Editing an antibody Fv against an ABM domain-containing protein

The target is an ABM domain-containing protein, or possibly one domain of it, with this sequence: MTFANVGTLGVKPGHRDEVVAILTRRSTDLDGAGCLSYEVGVSDEHPDTVFVSELWVSAEAHQSSLQLASVQSAIKEAMPLLSGEMGGNRFEVVGSPLRN

The starting design is an antibody Fv: VH: QVQLQQSGPRLVRPSQTLSLTCAISGDSISDPLYDWSWIRQSPSRGLEWLGRTNPKLGGKNDYAVSVKSRITVNPDTSRNQFTLQLNSVTPEDTALYYCARLDLLKRVYDIWGQGTLVTVSS VL: QSALTQPASVSGSPGQSITISCTGTSSFNIKFNPVSWYQQHPDKAPKVLLYEVSKRPSGVSSRFSGSKSGNTASLTISGLQAEDQADYHCSSGPNMLKLVFGGGTKLTVL

A model of the two together, with the target as the first chain:
């Protein structure tokens, strides 16, 4: 069942661009790990927040991807730049008006 | 091999401060993939998470609501250890206290200290 | 009070299989979250049995297995032995910053 992870990461003031650069790093490893989309967003209304929208073939594929060296490297680099605020939701995808 | 060694007094009088230390060997308290927690256990509450520190994450510690007004968890990166201070204790704070390492990605407490039974009584 | 419900006690005879459940609430649902299990003998610290629902660390017997269906995770102990008599705890949470423990289950081997 297609799994969605939509959330927010708080960043330390002035560090949003750095976190975005880390999270938007190109990776062929994610494609092979069952990631269907990975979007990183920002909003001027939330200057200390990075938004993330992910789709995966399964929740298990998402969890297993945390063992990838590229993912662990990104987490190690980003962690000192985060504020510790996190939010969001996980859900099953039950349909799409654009896809069958 | 990572080990957590606890130390501190086992008897504390009501209204005093409970203070425990957890020394880390075989790993760095500053490793960003791990978090460091205090957890206590009593017959009435089971395992109860109290608070955490991760020197790399956010500069914030988090504490359980039940003790938030009385607790401090302090990292000491130079000695590779972290402490628990719980102020104004009552007999209801009598418990077996553990420090533990959380693997943040696996979401598992994979290394535990040996435990310290702290009795709060006159 | 814990957001993860475990039975307070379970019993079984040597050689049998037993199962211990760990169920979230509607507001603390574990369907999409990893679950870990800990074994704790009297006067000992908890020890990891399983993580990520069903993965065993090195040195943990294959008699211990885990599964999850919807909002309920299960620890199964097959071929029950006297030394399995212990307390068992589950843990889960929605992210790496918010983990809770279940209330614990005392297993008695008769």
């Amino acid at each position: 069942m297609t799994f969605a992870n939509v959330g927010t990461l708080g960043v330390k003031p002035g560090h949003r661009d750095e976190v975005v650069a880390i999270l938007t790093r190109r990776s062929t490893d994610l494609d092979g790990a069952g990631c269907l989309s990975y979007e990183v967003g920002v909003s001027d209304e939330h200057p200390d927040t990075v938004f993330v929208s992910e789709l995966w073939v399964s929740a298990e594929a998402h969890q297993s991807s945390l063992q990838l060296a590229s993912v662990q490297s990104a987490i190690k680099e980003a962690m000192p730049l985060l504020s510790g605020e996190m939010g969001g939701n996980r859900f099953e995808v039950v349909g799409s008006p654009l896809r069958n | 091999q990572v080990q957590l060694q606890q130390s501190g007094p086992r008897l504390v009088r009501p209204s005093q401060t409970l203070s425990l230390t957890c020394a880390i060997s075989g790993d760095s308290i500053s490793d960003p993939l791990y978090d460091w927690s205090w957890i206590r256990q009593s017959p009435s509450r089971g395992l109860e998470w109290l608070g955490r520190t991760n020197p790399k994450l956010g500069g914030k510690n988090d504490y359980a609501v039940s003790v938030k007004s009385r607790i401090t968890v302090n990292p000491d990166t130079s000695r590779n250890q972290f402490t628990l201070q719980l102020n104004s204790v009552t007999p209801e704070d009598t418990a077996l206290y553990y420090c533990a390492r959380l693997d943040l990605l696996k979401r598992v407490y994979d290394i535990w200290g040996q435990g310290t039974l702290v009795t709060v009584s006159s | 009070q814990s957001a993860l419900t475990q039975p307070a006690s379970v019993s079984g005879s040597p050689g049998q299989s037993i199962t211990i459940s760990c169920t979230g609430t509607s507001s603390f649902n574990i369907k999409f979250n990893p679950v870990s299990w800990y074994q704790q003998h009297p006067d000992k610290a908890p020890k990891v049995l399983l993580y990520e629902v069903s993965k065993r660390p090195s040195g943990v017997s294959s008699r211990f297995s885990g599964s999850k269906s919807g909002n309920t995770a299960s620890l199964t102990i097959s071929g029950l032995q006297a030394e399995d008599q212990a307390d068992y705890h589950c843990s889960s949470g929605p992210n790496m910053l918010k983990l809770v423990f279940g209330g614990g289950t005392k297993l008695t081997v008769l």

All structures and outcomes here come from a structure prediction model rather than from measurement, and real binding may differ. Residues are numbered sequentially along each chain, not by an antibody convention.

At the start, heavy-chain P32, L33 and L105 lie against a helical surface of the target that includes L66, I75, K76 and M79. Heavy-chain L57, G58 and K60 follow the neighboring target loop from L82 to E85, and light-chain M96 and L97 cover target M86. On the target's strands, light-chain F32 rests against F3, R90, F91 and E92. Each round edits the working design, which is the best one so far, beginning with this Fv.

1. Heavy-chain L105→K + light-chain P34→E. The leucine, in CDR-H3, contacts target L66 and I75 and hydrogen-bonds through its backbone to target Q63, which the CDR-L1 proline only grazes. Predicted affinity decreases sharply, and the starting design stays. The variant cannot be placed reliably, so its contacts are unknown. One likely cost is putting a charge against a hydrophobic patch.

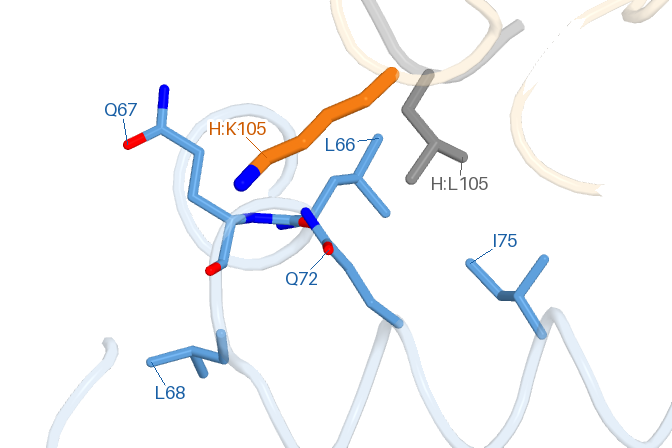
Heavy-chain L105→K is overlaid on the earlier pose, with the old side chain gray, the new one orange, and target L66, Q67, L68, Q72 and I75 blue. Here and below, any dashes link polar atoms that lie close in one sampled model; the text goes by what most predictions agree on, which may be fewer bonds.

2. Heavy-chain L33→P + heavy-chain G58→S + light-chain L97→V. L33, in CDR-H1, lies on target I75 and K76; G58, in CDR-H2, shares a backbone hydrogen bond with target L82; and L97, in CDR-L3, meets target M86. The result is a large decrease in predicted affinity, and the edits are dropped. No dependable pose emerges. Adding proline and removing glycine both restrict the backbone, which may distort the contacting loops.

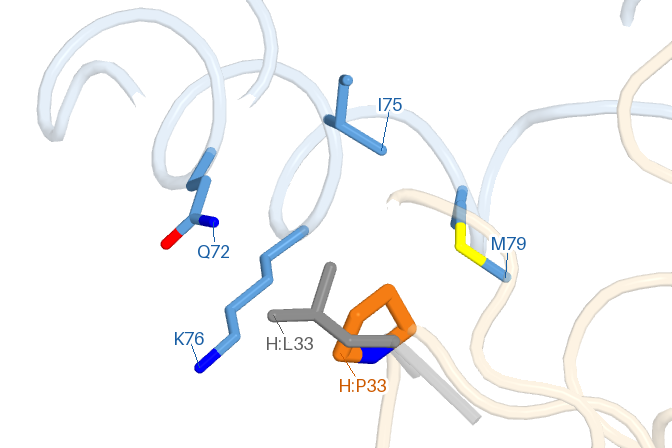
Heavy-chain L33→P is shown with target Q72, I75, K76 and M79.

3. Heavy-chain D31→E + heavy-chain K56→Q. D31, in CDR-H1, has no lasting contact, while K56, in CDR-H2, brushes target M79 and P80. Predicted affinity increases, and both edits enter the working design. E31 just reaches target K76, Q56 keeps the same light contacts, and heavy-chain L33 gains target Q72. A longer acid and the loss of a positive charge may both suit the surroundings of target K76, though their effects cannot be separated.

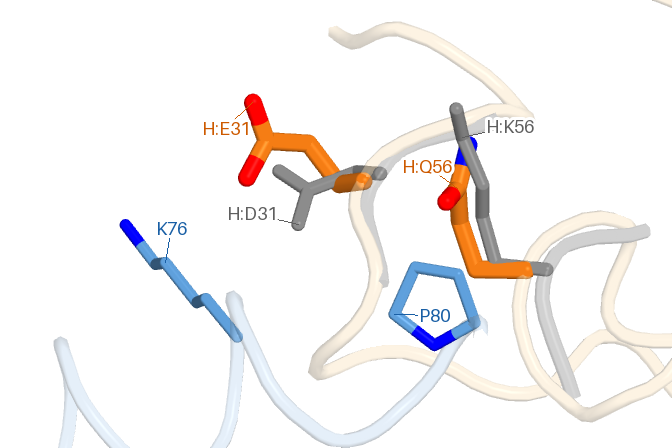
Heavy-chain D31→E + K56→Q appear beside target K76 and P80.

4. Heavy-chain L33→T + light-chain P34→S. The leucine now spans target Q72, I75 and K76, and the proline skims target Q63. Predicted affinity decreases steeply, so neither edit is kept. T33 holds only target K76, S34 still skims target Q63, and heavy-chain L105 loses target L66, although heavy-chain Q56 gains target P80. Threonine is probably too short and polar to cover the helix as leucine does.

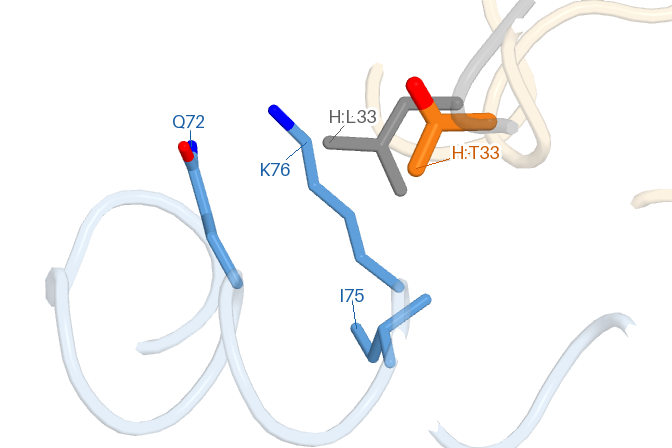
Heavy-chain L33→T faces target Q72, I75 and K76.

5. Heavy-chain P32→Y + heavy-chain K60→L + heavy-chain R107→Y. P32 sits on target K76 and M79, K60 forms a salt bridge with target E85, and R107, in CDR-H3, has no regular partner. The set is rejected after a large decrease in predicted affinity. Y32 keeps only target K76, L60 rests on target G84, and Y107 grazes target Q63 and R90. Heavy-chain L33 and L105 also lose target Q72 and I75, respectively. The bulky ring at position 32 may unseat the helical contacts, and the missing salt bridge may add to the cost.

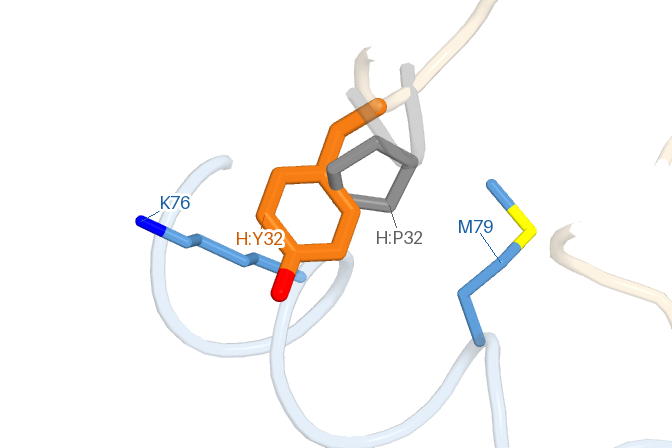
Heavy-chain P32→Y is drawn with target K76 and M79.

6. Heavy-chain L105→H + light-chain F32→E. The leucine side chain meets target L66, Q72 and I75, and the CDR-L1 phenylalanine covers target F3 and R90 through E92. Predicted affinity decreases greatly, leaving the working design as it is. The model finds no trustworthy arrangement for the complex. Both nonpolar patches receive more polar partners, and the new glutamate could also repel target E92.

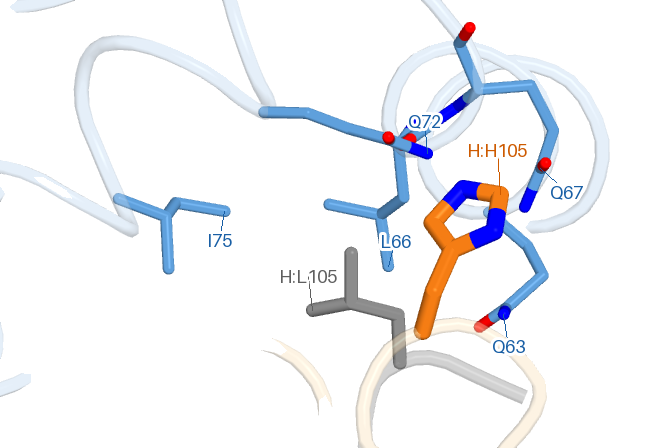
Heavy-chain L105→H is laid onto the earlier pose among target Q63, L66, Q67, Q72 and I75.

7. Heavy-chain D103→Q + light-chain N29→V. Neither residue, in CDR-H3 and CDR-L1 respectively, touches the target consistently. Predicted affinity increases, and the pair is carried forward. The new side chains also stay off the target, while heavy-chain L33 loses target I75 and heavy-chain L105 loses target Q72. The contacts do not explain the gain; an effect on loop shape or charge is possible.

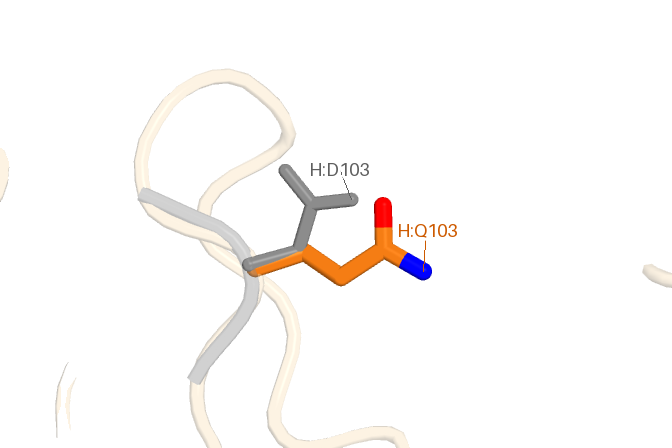
Heavy-chain D103→Q is shown with no target residue near enough to draw.

8. Heavy-chain K60→L + heavy-chain L105→T + light-chain F32→M. K60 now lies along target G84 and E85, and L105 on target L66 and I75. F32 covers the strands and bonds through its backbone to target R90. Predicted affinity decreases, and the edits are set aside. L60 loses target E85, T105 gives up target I75 but hydrogen-bonds to target Q67, and M32 loses target R90. Light-chain M96 also leaves target M86. The new contacts apparently fail to repay the lost packing.

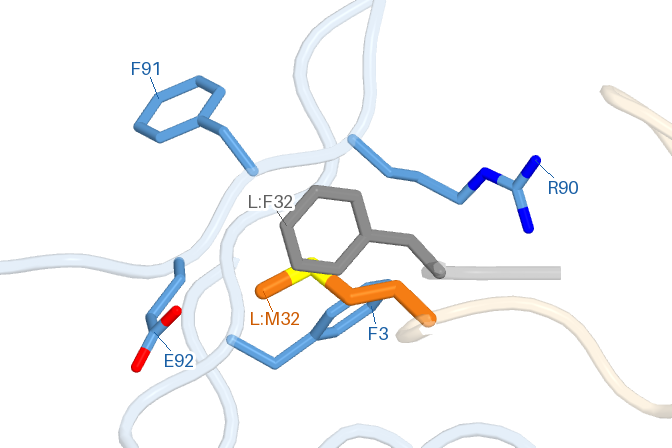
Light-chain F32→M is seen with target F3, R90, F91 and E92.

9. Heavy-chain L33→Q + heavy-chain N54→G + heavy-chain L57→F. L33 contacts target Q72 and K76. In CDR-H2, N54 brushes target M79, and L57 fits against target M79, L82 and G84. A sharp decrease in predicted affinity rules the variant out. Its pose is too uncertain to read. Phenylalanine might crowd the target loop, glycine might loosen CDR-H2, and glutamine offers the helix less nonpolar surface.

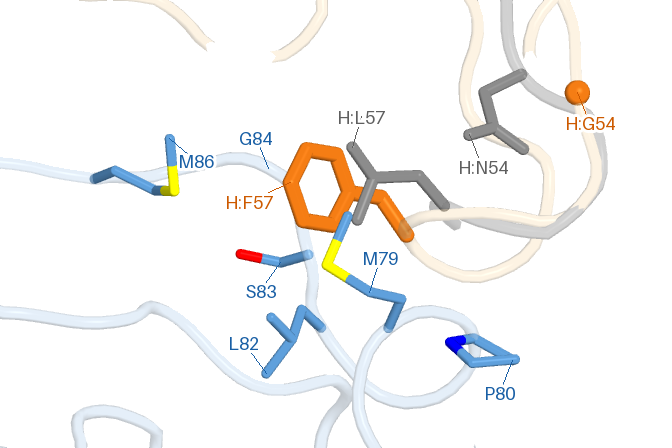
Heavy-chain N54→G + L57→F appear with target M79, P80, L82, S83, G84 and M86.

10. Heavy-chain L33→V + heavy-chain L105→I. L33 rests on target Q72 and K76, and L105 on target L66 and I75. Predicted affinity decreases strongly, and both leucines stay. I105 keeps the old contacts and adds target Q72, but V33 reaches only target K76, which heavy-chain P32 no longer holds. The losses cluster in CDR-H1, suggesting that position 33 needs length as well as hydrophobicity, though isoleucine's different branching may matter too.

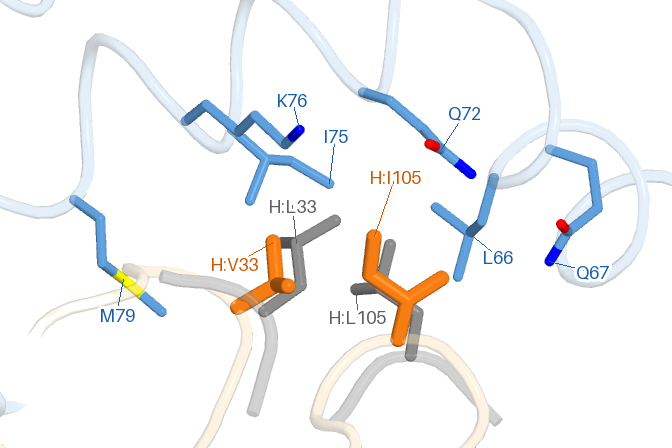
Heavy-chain L33→V + L105→I are shown against target L66, Q67, Q72, I75, K76 and M79.

11. Heavy-chain N54→H + heavy-chain Q103→R + light-chain P94→T. N54 lightly touches target M79, while Q103 and the CDR-L3 proline have no stable contact in the working design. Predicted affinity is essentially unchanged, and the edits are not adopted. Each new residue engages the target as little as the old one, which may explain the tolerance. Added contacts from heavy-chain Q56 to target P80 and heavy-chain L105 to target Q72 bring no evident benefit.

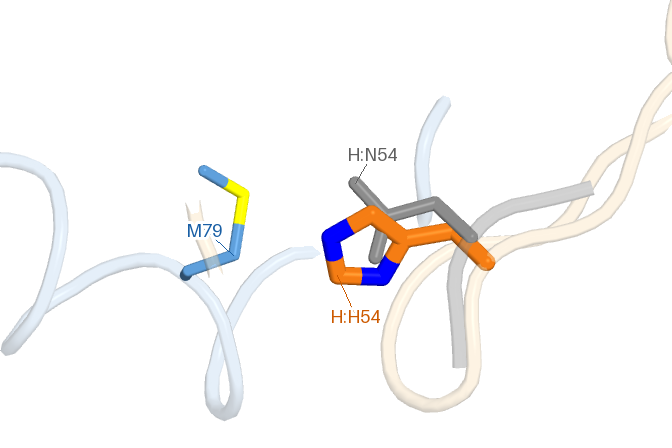
Heavy-chain N54→H is drawn beside target M79.

12. Heavy-chain G58→Q + light-chain N33→Q + light-chain L97→K. G58 now skims target K12, M79, L82 and S83; N33 grazes target R90; and L97 lies on target M86. Predicted affinity holds about level, so the working design stands. Q58 brushes target S83, Q33 settles against target R90, and K97 still meets target M86, perhaps through the nonpolar stem of lysine. Heavy-chain L105 gains target Q72 as heavy-chain L57 loses target G84, so gains and losses may cancel.

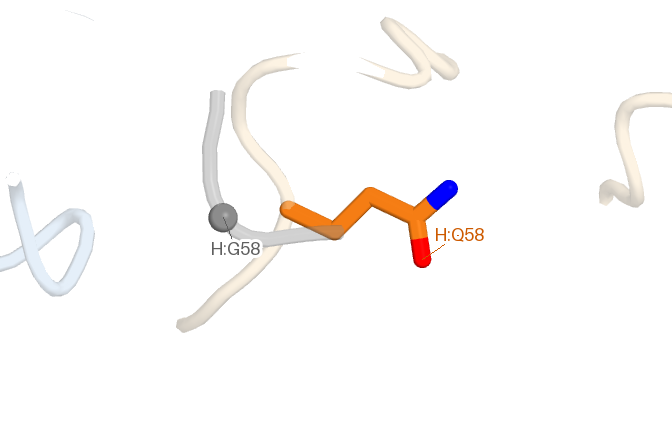
Heavy-chain G58→Q is shown with the old binder laid onto the new pose and no target residue within drawing range.

13. Heavy-chain Q56→W + light-chain N33→M. Both old residues make only glancing contact, Q56 with target M79 and P80 and N33 with target R90. Predicted affinity decreases, and the pair is discarded. W56 spreads over target K76, M79 and P80, and M33 presses on target R90. However, heavy-chain L57 shifts from target L82 and G84 to P80. The large ring may gain its contacts by pulling its neighbor out of a better seat.

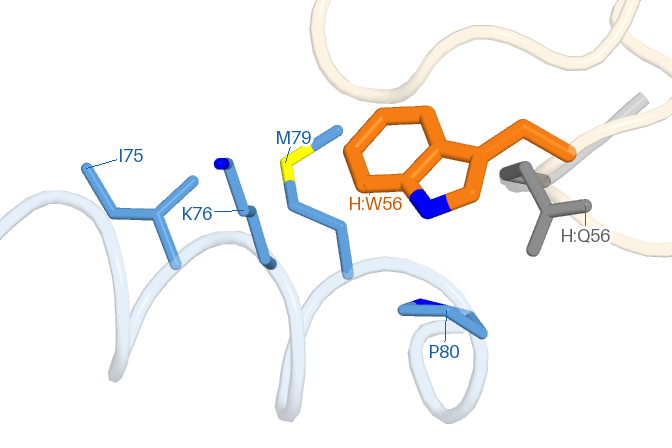
Heavy-chain Q56→W appears with target I75, K76, M79 and P80.

14. Heavy-chain Q56→G + heavy-chain G58→S. These residues flank heavy-chain L57, with Q56 brushing target M79 and P80 and G58 skimming target K12, M79, L82 and S83. The outcome is a decrease in predicted affinity, and neither is retained. G56 has no lasting contact, S58 grazes target K12 and P80, and light-chain M96 loses target M86. Heavy-chain L57 shifts just as in round 13, supporting the idea that its place on the target loop matters.

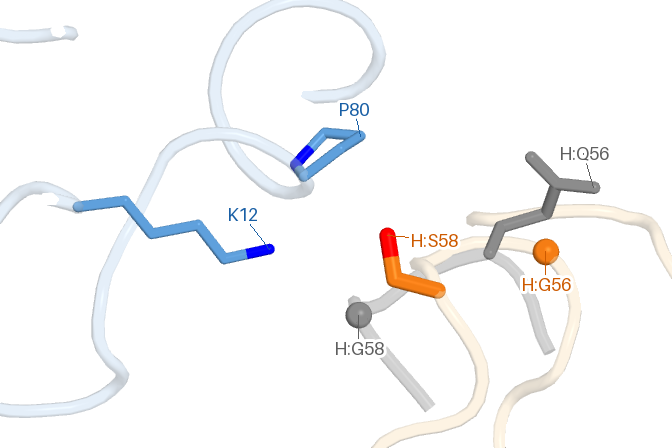
Heavy-chain Q56→G + G58→S are shown near target K12 and P80, with the old binder overlaid on the new pose.

15. Light-chain F32→W + light-chain P34→N. F32 covers target F3 and R90 through E92, and P34 just reaches target Q63. Predicted affinity decreases by a wide margin, and the edits are dropped. W32 stays on the strands but loses target E92 and the backbone bond to target R90. N34 has no consistent contact, and light-chain L97 leaves target M86. Tryptophan may be too large here, or the proline may be needed to shape CDR-L1.

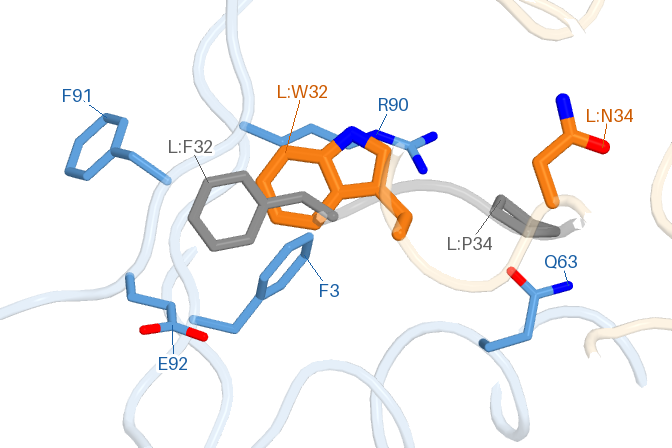
Light-chain F32→W + P34→N are drawn with target F3, Q63, R90, F91 and E92.

16. Heavy-chain L105→Q + light-chain K31→N + light-chain E52→Y. L105 contacts target L66 and I75, K31 forms a salt bridge with target E92, and E52, in CDR-L2, hydrogen-bonds to target Q63. Predicted affinity decreases sharply, so the working design is unaltered. Q105 leaves the hydrophobic patch and bonds to target Q67 and Q72, N31 finds no partner, and Y52 moves to target Q67. Giving up nonpolar packing, a salt bridge and the bonds to target Q63 probably outweighs the new hydrogen bonds.

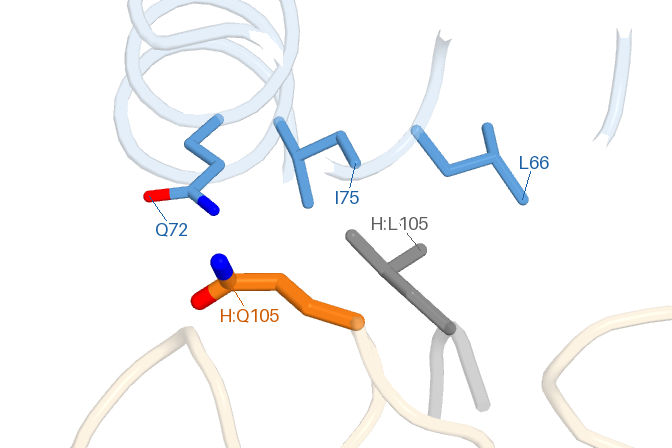
Heavy-chain L105→Q is seen beside target L66, Q72 and I75.

17. Heavy-chain K60→R + heavy-chain L105→F + light-chain M96→W. K60 lies along target G84 and E85, L105 on target L66 and I75, and M96 on target M86. Predicted affinity decreases, and the set is left behind. The larger residues keep these contacts, with R60 adding a salt bridge to target E85 and F105 reaching target Q72. Yet light-chain E52 loses its hydrogen bond to target Q63, and heavy-chain L33 loses target Q72. The added bulk may disturb the fit nearby.

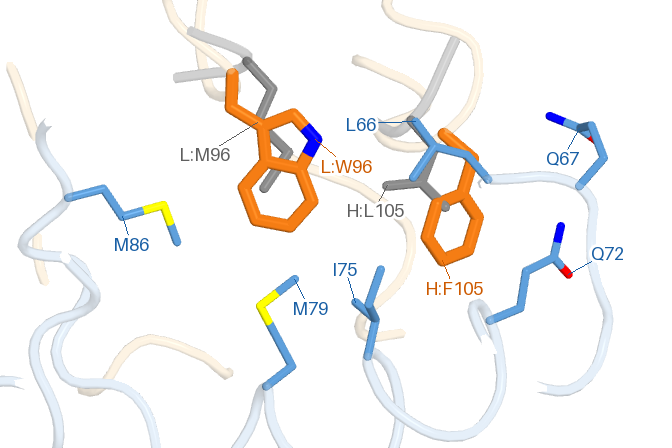
Heavy-chain L105→F + light-chain M96→W appear with target L66, Q67, Q72, I75, M79 and M86.

18. Heavy-chain D35→A + heavy-chain N54→H + light-chain P94→K. D35, in CDR-H1, and P94 have no persistent contact, and N54 brushes target M79. Predicted affinity increases, and all three edits join the working design. H54 now rests on target M79, while A35 and K94 stay clear of the target. Heavy-chain L33 regains target I75, and heavy-chain Q56 meets target P80 and forms a backbone hydrogen bond to target K12. The same histidine came with no gain in round 11, so the accompanying edits probably matter, perhaps by letting the loops settle closer.

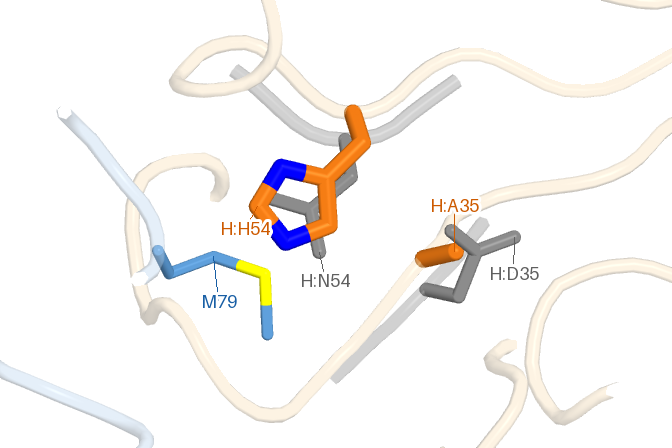
Heavy-chain D35→A + N54→H are shown with target M79.

The design from round 18 is the best overall, with a large increase in predicted affinity over the start and a confidently modelled interface. It carries heavy-chain D31→E + D35→A + N54→H + K56→Q + D103→Q and light-chain N29→V + P94→K.

Its sequence is: VH: QVQLQQSGPRLVRPSQTLSLTCAISGDSISEPLYAWSWIRQSPSRGLEWLGRTHPQLGGKNDYAVSVKSRITVNPDTSRNQFTLQLNSVTPEDTALYYCARLQLLKRVYDIWGQGTLVTVSS VL: QSALTQPASVSGSPGQSITISCTGTSSFVIKFNPVSWYQQHPDKAPKVLLYEVSKRPSGVSSRFSGSKSGNTASLTISGLQAEDQADYHCSSGKNMLKLVFGGGTKLTVL

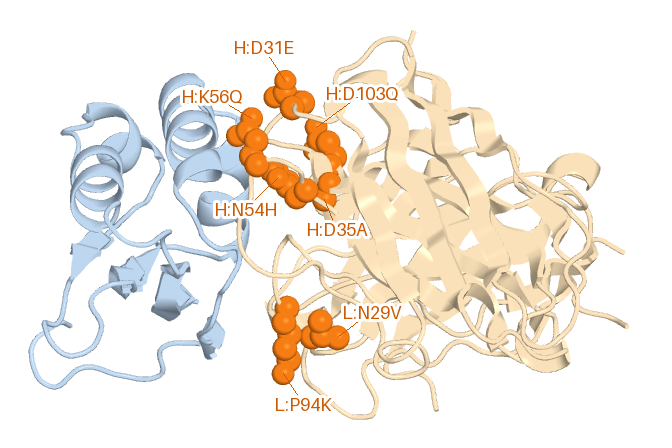
The whole final complex has the target in pale blue, the binder in pale orange, and the side chains that differ from the start as orange spheres.

The predictions favor a binder that keeps closely fitted nonpolar side chains on the target's helices, loop and strands. On the helices, these are heavy-chain P32, L33 and L105, covering target L66, Q72, I75, K76 and M79. Along the loop, heavy-chain L57 sits against target M79, L82 and G84, while light-chain M96 and L97 cover target M86. On the strands, light-chain F32 supplies a moderately sized aromatic ring. Every variant that replaces heavy-chain L33, heavy-chain L105 or light-chain F32 has lower predicted affinity, although no edit is tested alone.

Around this core, the predictions favor matched polar partners: heavy-chain E31 for target K76, light-chain K31 for target E92, light-chain E52 for target Q63, and light-chain N33 for target R90. The gains come from sets of edits at positions with little or no prior contact, including the removal of heavy-chain aspartates 35 and 103. The predictions argue against making the core residues polar, shorter or bulkier, against changes that draw heavy-chain L57 off target L82, and, less clearly, against replacing light-chain P34. An added contact appears to be worth little when it displaces one that already fits.